# A nanobody against an Acetobacter orientalis phage tail assembly protein

Target, the phage tail assembly protein (possibly a single domain): MNSEATVADDLPPTLTIELDPPIEVKGGATYSELNLSEPLSGQVLNAEKHLKGNFGAAELRLYALTLVSQNSGVPMNVLRDYCPIGTLNRAANYLQRFIEAGQGTGAS

Starting nanobody, numbered sequentially along the chain: EVQLVESGGGLVQAGGSLRLSCVASGIDIRSSMIAWYRQPPGNERDWVATIVGGRTGYADSVKGRFTVSRDNAKNTLYLQMNSLEPEDTATYYCWDFLKDIWGQGTLVTVSS

Co-folded model of the target and the binder:
């Protein structure tokens, strides 16, 4: 069929997003990248806590932050205070694709 | 390329109903966080409703009257608007939260 299934091939099992410049936390760690992989069910459940009741754009942001923080190991406050929004959104989009991929149409 | 196209706007009497559609291309609506916003004449865009992972959220001003839903086979987001009021008059947009992409909008006019 297809050795070049672009949509299916766009979901690599891991993704590394470079942070340039690196995030340097005063008195703490330096973060040069986000290392992402398929989310664990507990990571998804923790993020979904922000989607209870009537939620809006702020809760969507907290959902994305929590998902990326849990998966990458980068603390929530670091992502919130230092991670560019485009980078955070790219990371969240990658992780969200795994959550949806269980429909039987994802990667081989 | 990612594209969002709204449709279904028009003129409707107060108390009436209307269903808006947002057709997505270049993205899978299932893995997206797409929201409805509206811009009343002469005002800023206001958040209306969002659906993520089968969960929904609504602005207080529309809660109980508007329903967001999606049809994954058609890659389409819907906004069912019931019990419309003149204050609902606005251009309605869909917005992909993660891609920061807006549709062109569809005008809804509610007359008394």
């Amino acid at each position: 069929m297809n050795s070049e299934a672009t949509v299916a091939d766009d979901l690599p099992p891991t993704l590394t997003i470079e942070l340039d410049p690196p995030i340097e936390v005063k008195g703490g760690a330096t973060y040069s990248e986000l290392n992402l992989s398929e989310p664990l069910s507990g990571q998804v459940l923790n993020a979904e806590k922000h989607l209870k009741g009537n939620f809006g754009a702020a809760e969507l942001r907290l959902y994305a932050l929590t998902l990326v923080s849990q998966n990458s190991g980068v603390p929530m406050n670091v992502l919130r205070d230092y991670c560019p929004i485009g980078t955070l959104n790219r990371a969240a989009n990658y992780l969200q694709r795994f959550i949806e991929a269980g429909q039987g149409t994802g990667a081989s | 390329e990612v594209q969002l196209v709204e449709s279904g706007g028009g003129l409707v009497q107060a108390g009436g109903s209307l269903r808006l559609s947002c057709v997505a291309s270049g993205i899978d609506i299932r893995s997206s966080m797409i929201a409805w916003y509206r811009q009343p004449p002469g005002n800023e865009r206001d958040w209306v409703a969002t659906i993520v992972g089968g969960r929904t959220g609504y602005a207080d001003s529309v809660k109980g009257r508007f329903t967001v839903s999606r049809d994954n086979a058609k890659n389409t987001l819907y906004l069912q608007m019931n019990s419309l009021e003149p204050e609902d008059t606005a251009t309605y947009y869909c917005w992909d939260f993660l891609k920061d992409i807006w549709g062109q909008g569809t005008l809804v006019t509610v007359s008394s």

All structures and outcomes here are computer predictions, and none has been tested experimentally.

## The CDR1 and CDR3 contacts

Q: If I mutate the starting binder's arginine 30 to asparagine, does predicted binding go down?

A: No, it holds about steady. Arg30, in CDR1, only grazes target Glu100 and Thr105, and Asn30 only grazes target Gln96 and Glu100. With so little contact, the lost charge seems to cost little. The starting design remains the template, the best design so far.

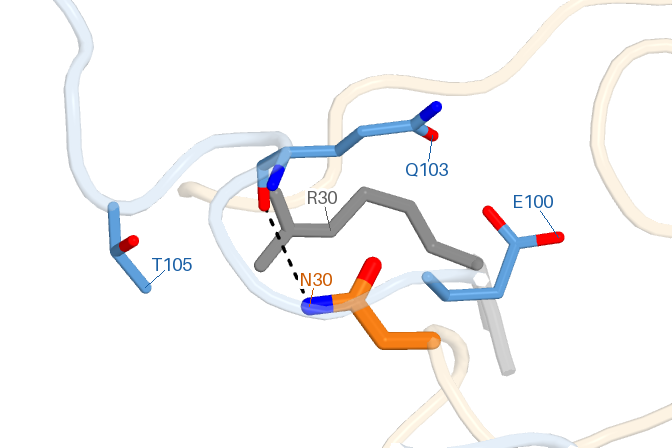
Arginine 30 to asparagine near target Glu100, Gln103 and Thr105, with the old side chain gray, the new one orange and target residues blue. Throughout, dashed lines are the polar contacts of just the one model drawn; the text counts only contacts that most of the models share.

Q: What impact does phenylalanine 97 to leucine have on predicted binding strength?

A: Essentially none. In CDR3, Phe97 rests against target Leu60 and Arg61. Leu97 keeps those contacts and adds target Ala57, while binder Trp47 gains a hydrogen bond to the backbone of target Phe55. An aromatic ring appears unnecessary here. The template is unchanged.

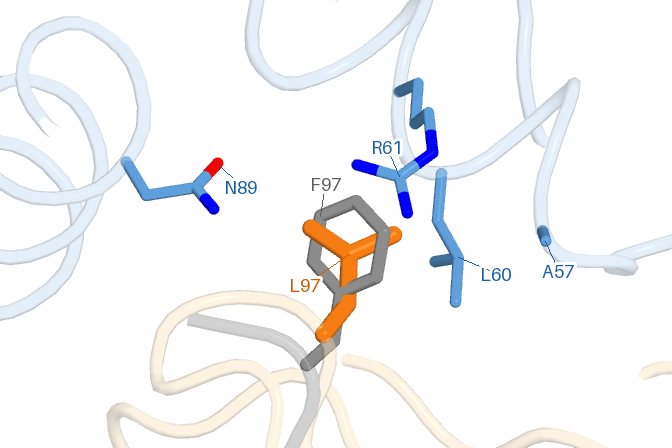
Phenylalanine 97 to leucine, with target Ala57, Leu60 and Arg61.

Q: Does phenylalanine 97 to glutamine leave modelled binding better or worse than the template's?

A: Far worse, and the mutant is dropped. The binder can no longer be placed reliably on the target. Phenylalanine and leucine both offer a nonpolar surface to target Leu60 and Arg61, so glutamine's polar amide is probably a poor match for this patch.

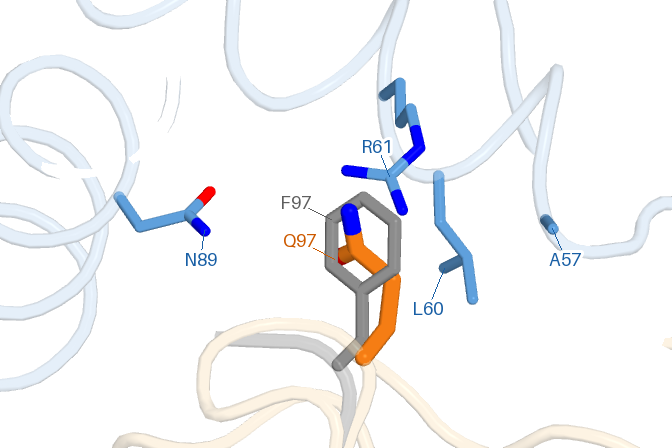
Phenylalanine 97 to glutamine, with target Ala57, Leu60 and Arg61.

Q: Are valine 52 to isoleucine, phenylalanine 97 to isoleucine and leucine 98 to valine tolerated together without loss of predicted affinity?

A: No, the predicted loss is large, so the template stays. Its Val52 touches target Leu51 and Leu60, its Phe97 target Leu60 and Arg61, and its Leu98 target Asn89, Ala92 and Asn93. The mutant has no dependable pose. All the replacements are hydrophobic, which suggests that shape matters too, but none can be blamed individually.

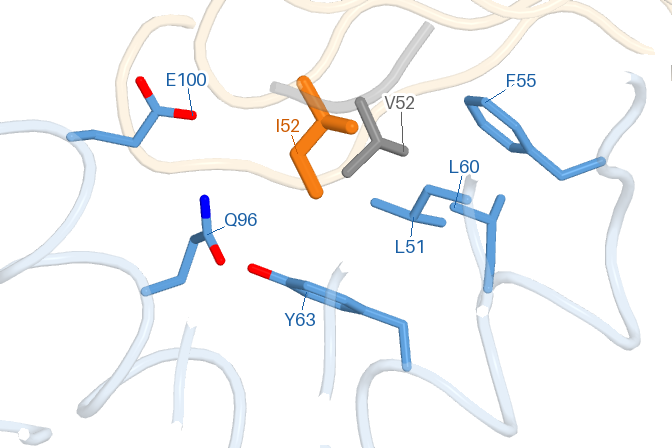
Valine 52 to isoleucine, with target Leu51, Phe55, Leu60 and Tyr63.

## CDR2 and the neighboring loops

Q: Which tag fits the predicted binding of the mutant combining arginine 30 to lysine, glycine 53 to serine and glycine 57 to serine: better, worse or tie?

A: Better, and it becomes the template. Gly53 has no steady contact, whereas Ser53 hydrogen-bonds to target Gln96. Gly57 only brushes target Asn54 and Phe55, whereas Ser57 hydrogen-bonds to Asn54 and the Phe55 backbone and nestles against Phe55. Lys30 stays at the margin, near target Glu100 and Gln103. The small hydroxyl side chains plausibly help, though this mutant cannot apportion the credit.

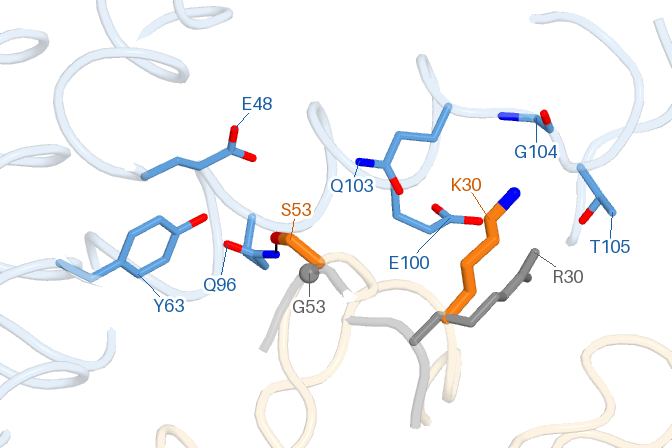
Glycine 53 to serine and arginine 30 to lysine, with target Gln96, Glu100 and Gln103.

Q: Does arginine 55 to phenylalanine disrupt the binder's predicted association with the target?

A: No, it promotes it, and the mutation joins the template. Binder Arg55 lies against target Glu48, Leu51 and Phe55 and forms a salt bridge with Glu48. The new ring meets the same residues without that bridge. The pose shifts, and binder Val52 trades target Phe55 for Tyr63. A flat, nonpolar side chain seems to suit this partly hydrophobic patch better than a charged one.

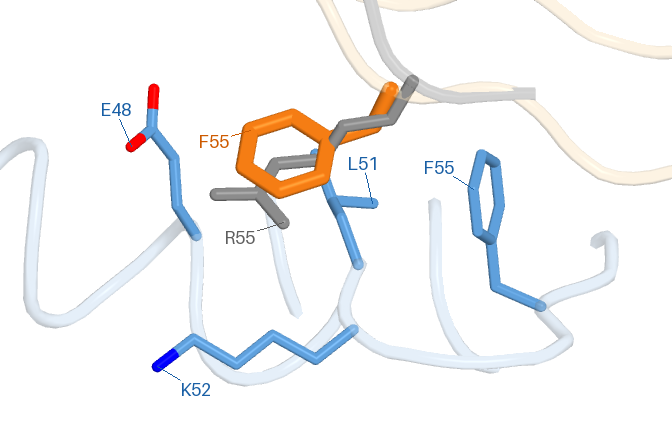
Arginine 55 to phenylalanine, with target Glu48, Leu51 and Phe55.

Q: If I introduce serine 31 to asparagine, serine 53 to glycine and leucine 98 to alanine, does predicted binding go down?

A: Yes, it drops sharply, and the mutant is set aside. In the template, Ser31 touches target Arg97, Ser53 hydrogen-bonds to target Gln96, and Leu98 covers target Asn89, Ala92 and Asn93. No trustworthy pose emerges for the mutant. Losing a hydroxyl or trimming the leucine could each hurt, but their effects cannot be separated.

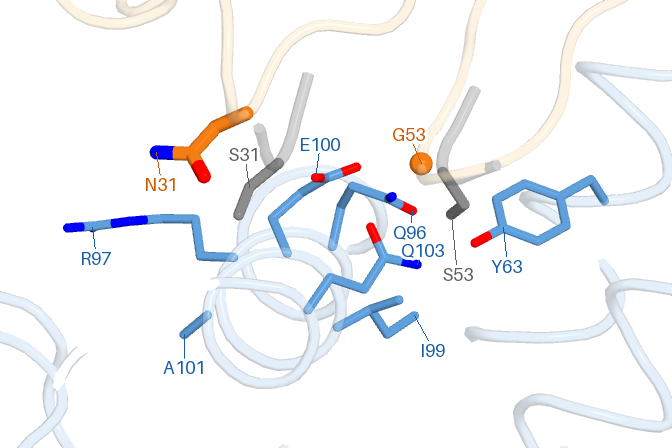
Serine 31 to asparagine and serine 53 to glycine, with target Gln96, Arg97 and Glu100.

Q: How does the binder's phenylalanine 55 to isoleucine affect predicted binding strength?

A: It decreases greatly, so phenylalanine stays. Ile55 still meets target Glu48, Leu51 and Phe55, and the shifted pose even adds contacts, including a hydrogen bond from the binder's Ser53 backbone to target Glu100. The contacts alone do not explain the loss. Perhaps a side chain branched close to the backbone cannot lie as snugly as a ring.

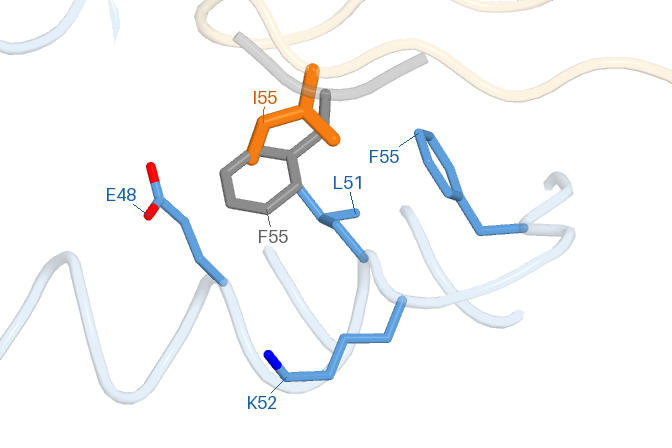
Phenylalanine 55 to isoleucine, with target Glu48, Leu51 and Phe55.

Q: Compared with the template, is the binder expected to bind better or worse with phenylalanine 55 to leucine?

A: Worse, though by less than with isoleucine, and it is not kept. Leu55 also retains target Glu48, Leu51 and Phe55. The pose moves, bringing binder Ser57 against target Asn54 and adding a hydrogen bond from the Leu98 backbone to target Asn89. Since both aliphatic replacements fall short, the ring's breadth probably matters beyond simple hydrophobicity.

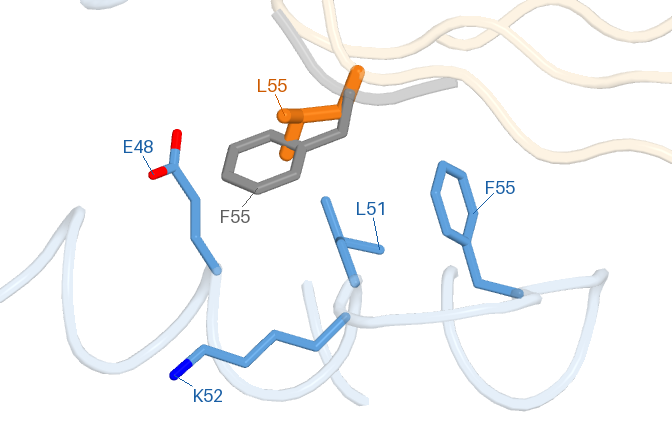
Phenylalanine 55 to leucine, with target Glu48, Leu51 and Phe55.

## The contacts with the target's loops

Q: Is serine 57 to phenylalanine tolerated without loss of predicted affinity?

A: No, predicted affinity falls steeply, and serine stays. Binder Ser57 sits against target Phe55 and hydrogen-bonds to its backbone. With phenylalanine there, the complex has no reliable arrangement. The ring cannot replace the hydroxyl's bond and may be too bulky so near the target's loop.

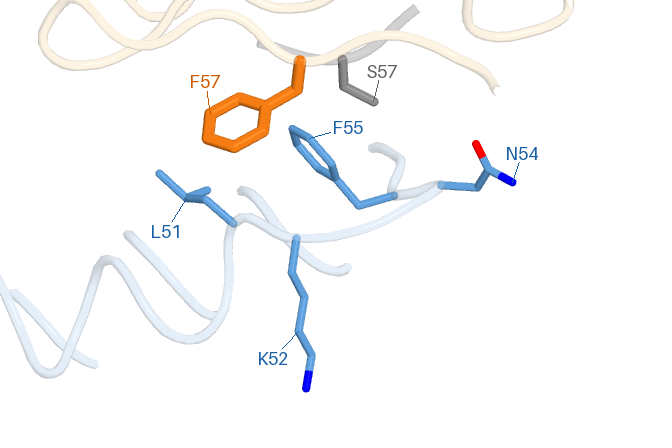
Serine 57 to phenylalanine, with target Leu51, Asn54 and Phe55.

Q: For predicted binding, would you tag lysine 30 to tryptophan as better, worse or tie?

A: Worse, so lysine is retained. In the current template, Lys30 has settled against target Glu100, forming a salt bridge with it and a backbone-to-backbone hydrogen bond with target Ala101. Trp30 touches both residues but makes neither bond. The pose shifts and binder Met33 leaves target Leu60. Extra nonpolar surface apparently cannot replace those polar links.

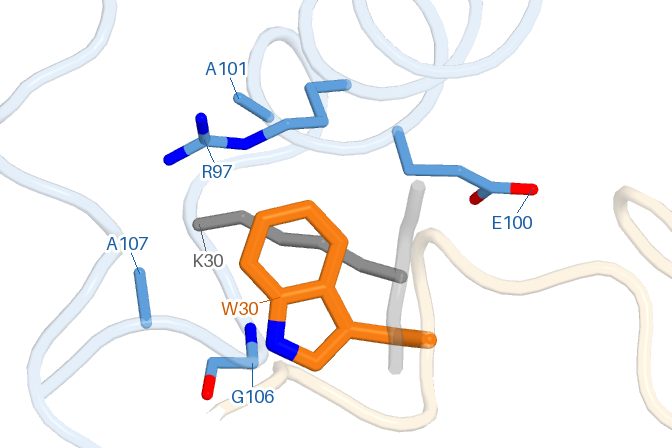
Lysine 30 to tryptophan, with target Arg97, Glu100 and Ala101.

Q: Does serine 57 to tryptophan disrupt the modelled association?

A: Yes, severely, and the template stands. Where Ser57 fits against target Phe55 and bonds to its backbone, the large indole leaves the binder without a credible pose. Together with the phenylalanine result, this suggests little room at binder position 57.

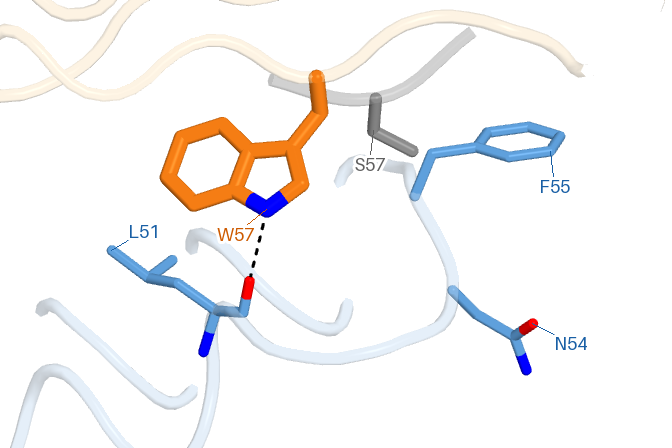
Serine 57 to tryptophan, with target Leu51, Asn54 and Phe55.

Q: If I change lysine 30 to arginine, does predicted binding go down?

A: Yes, it drops, and lysine stays. Arg30 still touches target Glu100, but in the shifted pose it lacks the salt bridge and the backbone bond to target Ala101. Binder Ser53 gains a backbone hydrogen bond to Glu100 instead. Positive charge alone seems insufficient, and lysine's slimmer tip may fit this template better.

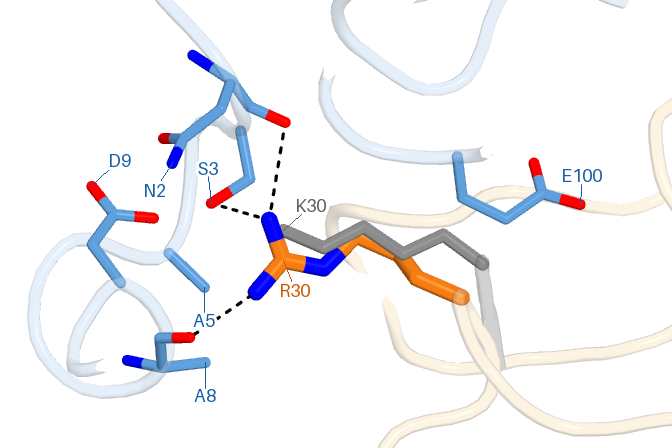
Lysine 30 to arginine, with the old binder laid onto the new pose and target residues including Asp9 and Glu100.

Q: What is the impact of glycine 54 to arginine on predicted binding strength?

A: It is about the same, so the template does not change. Binder Gly54, in CDR2, just skims target Ala101, while Arg54 forms a salt bridge with target Glu48. As the pose shifts, however, binder Lys30 loses its packing against target Glu100 and Met33 leaves target Leu60. The gains and losses may cancel.

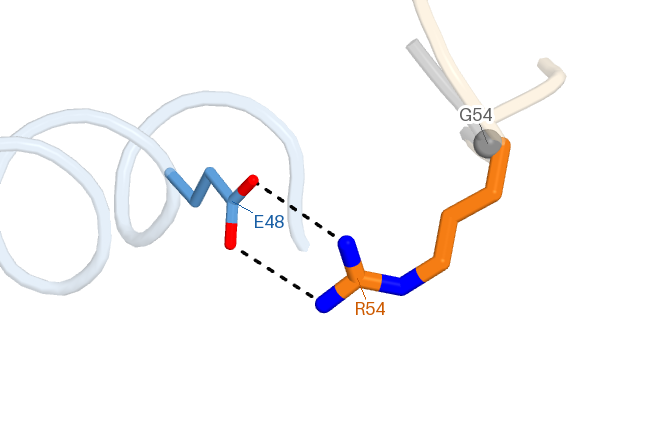
Glycine 54 to arginine, with target Glu48.

Q: Does serine 57 to glycine leave predicted binding better or worse than the template's?

A: Worse, and serine is kept. Gly57 loses the hydrogen bond to the backbone of target Phe55 and hardly reaches that residue. The binder moves, again loosening Lys30 from target Glu100 and Met33 from target Leu60. This isolated reversal supports a real contribution from Ser57, which seems small enough to fit yet able to bond.

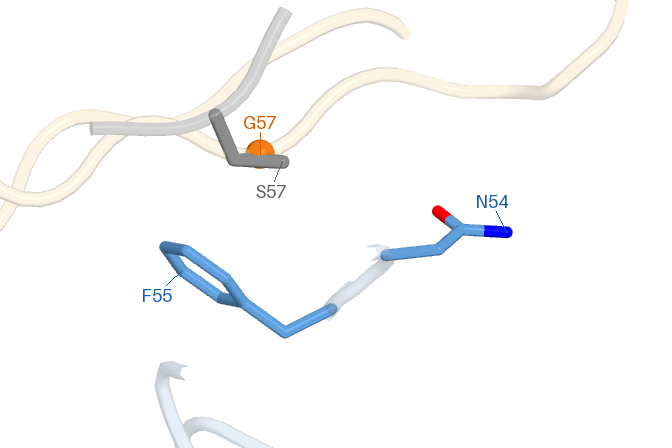
Serine 57 to glycine, with target Asn54 and Phe55.

## CDR3 and the target helix around Asn93

Q: Is lysine 99 to leucine tolerated without loss of predicted affinity?

A: Yes, predicted affinity even improves, and this mutant becomes the template. Binder Lys99 and Leu99 each make only glancing contact with target Asn93, so the contacts do not account for the gain. An effect on CDR3's shape or charge is possible but unproven.

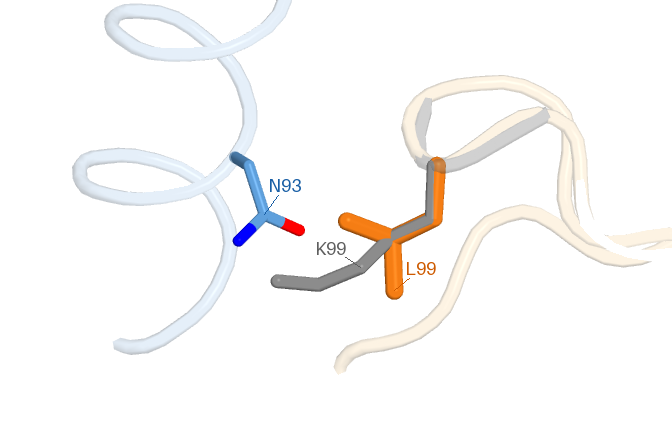
Lysine 99 to leucine, with target Asn93.

Q: Which tag describes predicted binding with isoleucine 29 to valine, serine 31 to glutamate and leucine 98 to tyrosine: better, worse or tie?

A: Worse, by a wide margin, so none is carried forward. Binder position 29 has no steady target contact either way. Glu31 replaces serine's hydrogen bond to the backbone of target Arg97 with a salt bridge to that residue. Tyr98 leaves target Asn89 and hydrogen-bonds to target Gln96. Meanwhile the pose shifts and binder Lys30 loses its links to target Glu100 and Ala101, which may outweigh the new bonds.

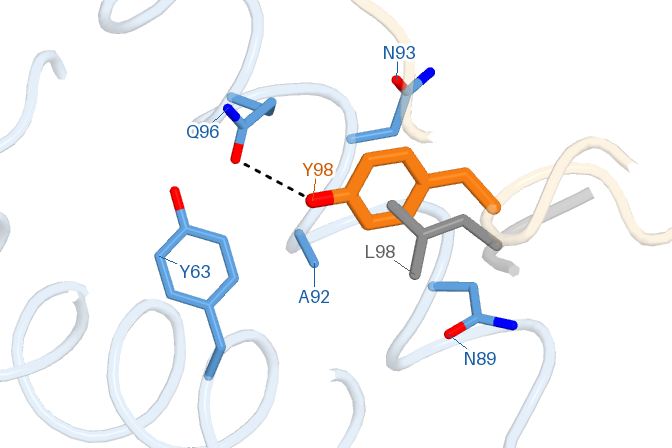
Leucine 98 to tyrosine in the combined mutant, with target Asn89, Ala92, Asn93 and Gln96.

Q: Does leucine 98 to tyrosine alone disrupt the predicted association?

A: Yes, strongly, and leucine stays. Tyr98 still covers target Asn89, Ala92 and Asn93, and its backbone hydrogen-bonds to Asn89. But the binder shifts, breaking Lys30's bonds to target Glu100 and Ala101 and Ser31's bond to target Arg97. The larger ring probably pushes CDR1 out of place, and it could by itself explain the previous mutant's loss.

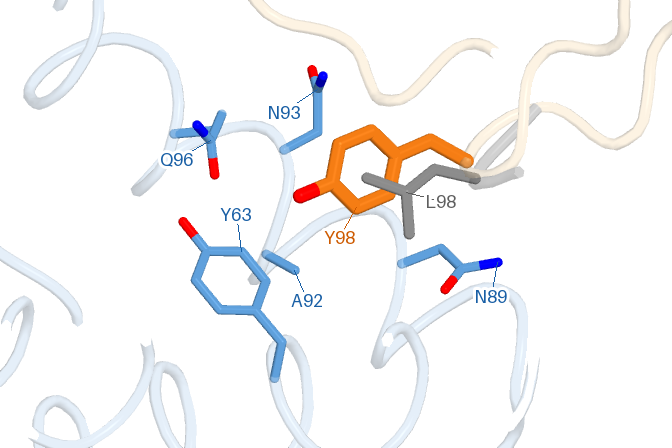
Leucine 98 to tyrosine alone, with target Asn89, Ala92 and Asn93.

## What this target wants from a binder

The best design carries arginine 30 to lysine, glycine 53 to serine, arginine 55 to phenylalanine, glycine 57 to serine and lysine 99 to leucine. It is predicted to bind far better than the starting nanobody, although its modelled interface is only moderately certain.

Final sequence: EVQLVESGGGLVQAGGSLRLSCVASGIDIKSSMIAWYRQPPGNERDWVATIVSGFTSYADSVKGRFTVSRDNAKNTLYLQMNSLEPEDTATYYCWDFLLDIWGQGTLVTVSS

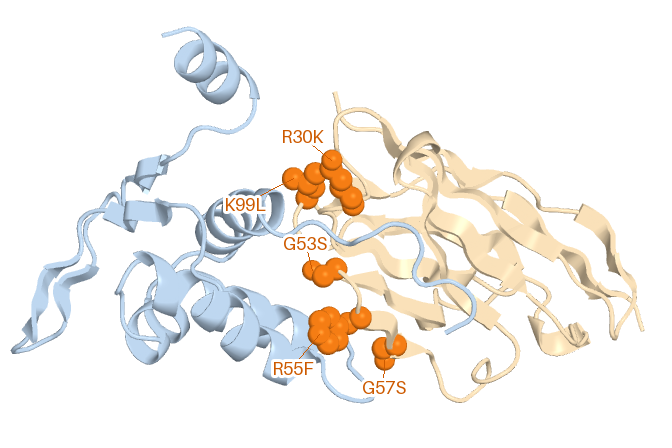
The whole final complex, with the target pale blue, the binder pale orange and the side chains that differ from the start as orange spheres.

The predictions favor well-fitted nonpolar side chains at the main packing sites. These are phenylalanine at binder position 55, against target Glu48, Leu51 and Phe55; phenylalanine at 97, against target Leu60 and Arg61, where leucine does about as well in the starting design; and leucine at 98, against target Asn89, Ala92 and Asn93. Binder Met33, Thr50 and Val52 add packing around target Leu51, Phe55, Leu60 and Tyr63. Leucine is also favored at binder position 99, for unclear reasons.

Around this packing, the predictions favor precise polar links: binder Ser57 to the target's Asn54–Phe55 loop, and Lys30 to target Glu100 and Ala101. Binder Ser31 and Ser53 bond to target Arg97 and Gln96, and framework Arg70 and Asn72 to the target loop from Ala101 to Gly104, though none of these is tested alone.

On the binder, the predictions argue against glutamine at 97, tyrosine at 98, aliphatic replacements at 55, large rings or glycine at 57, and tryptophan or arginine in place of Lys30. A new salt bridge or hydrogen bond brings no assured gain when the binder must shift away from contacts it already has.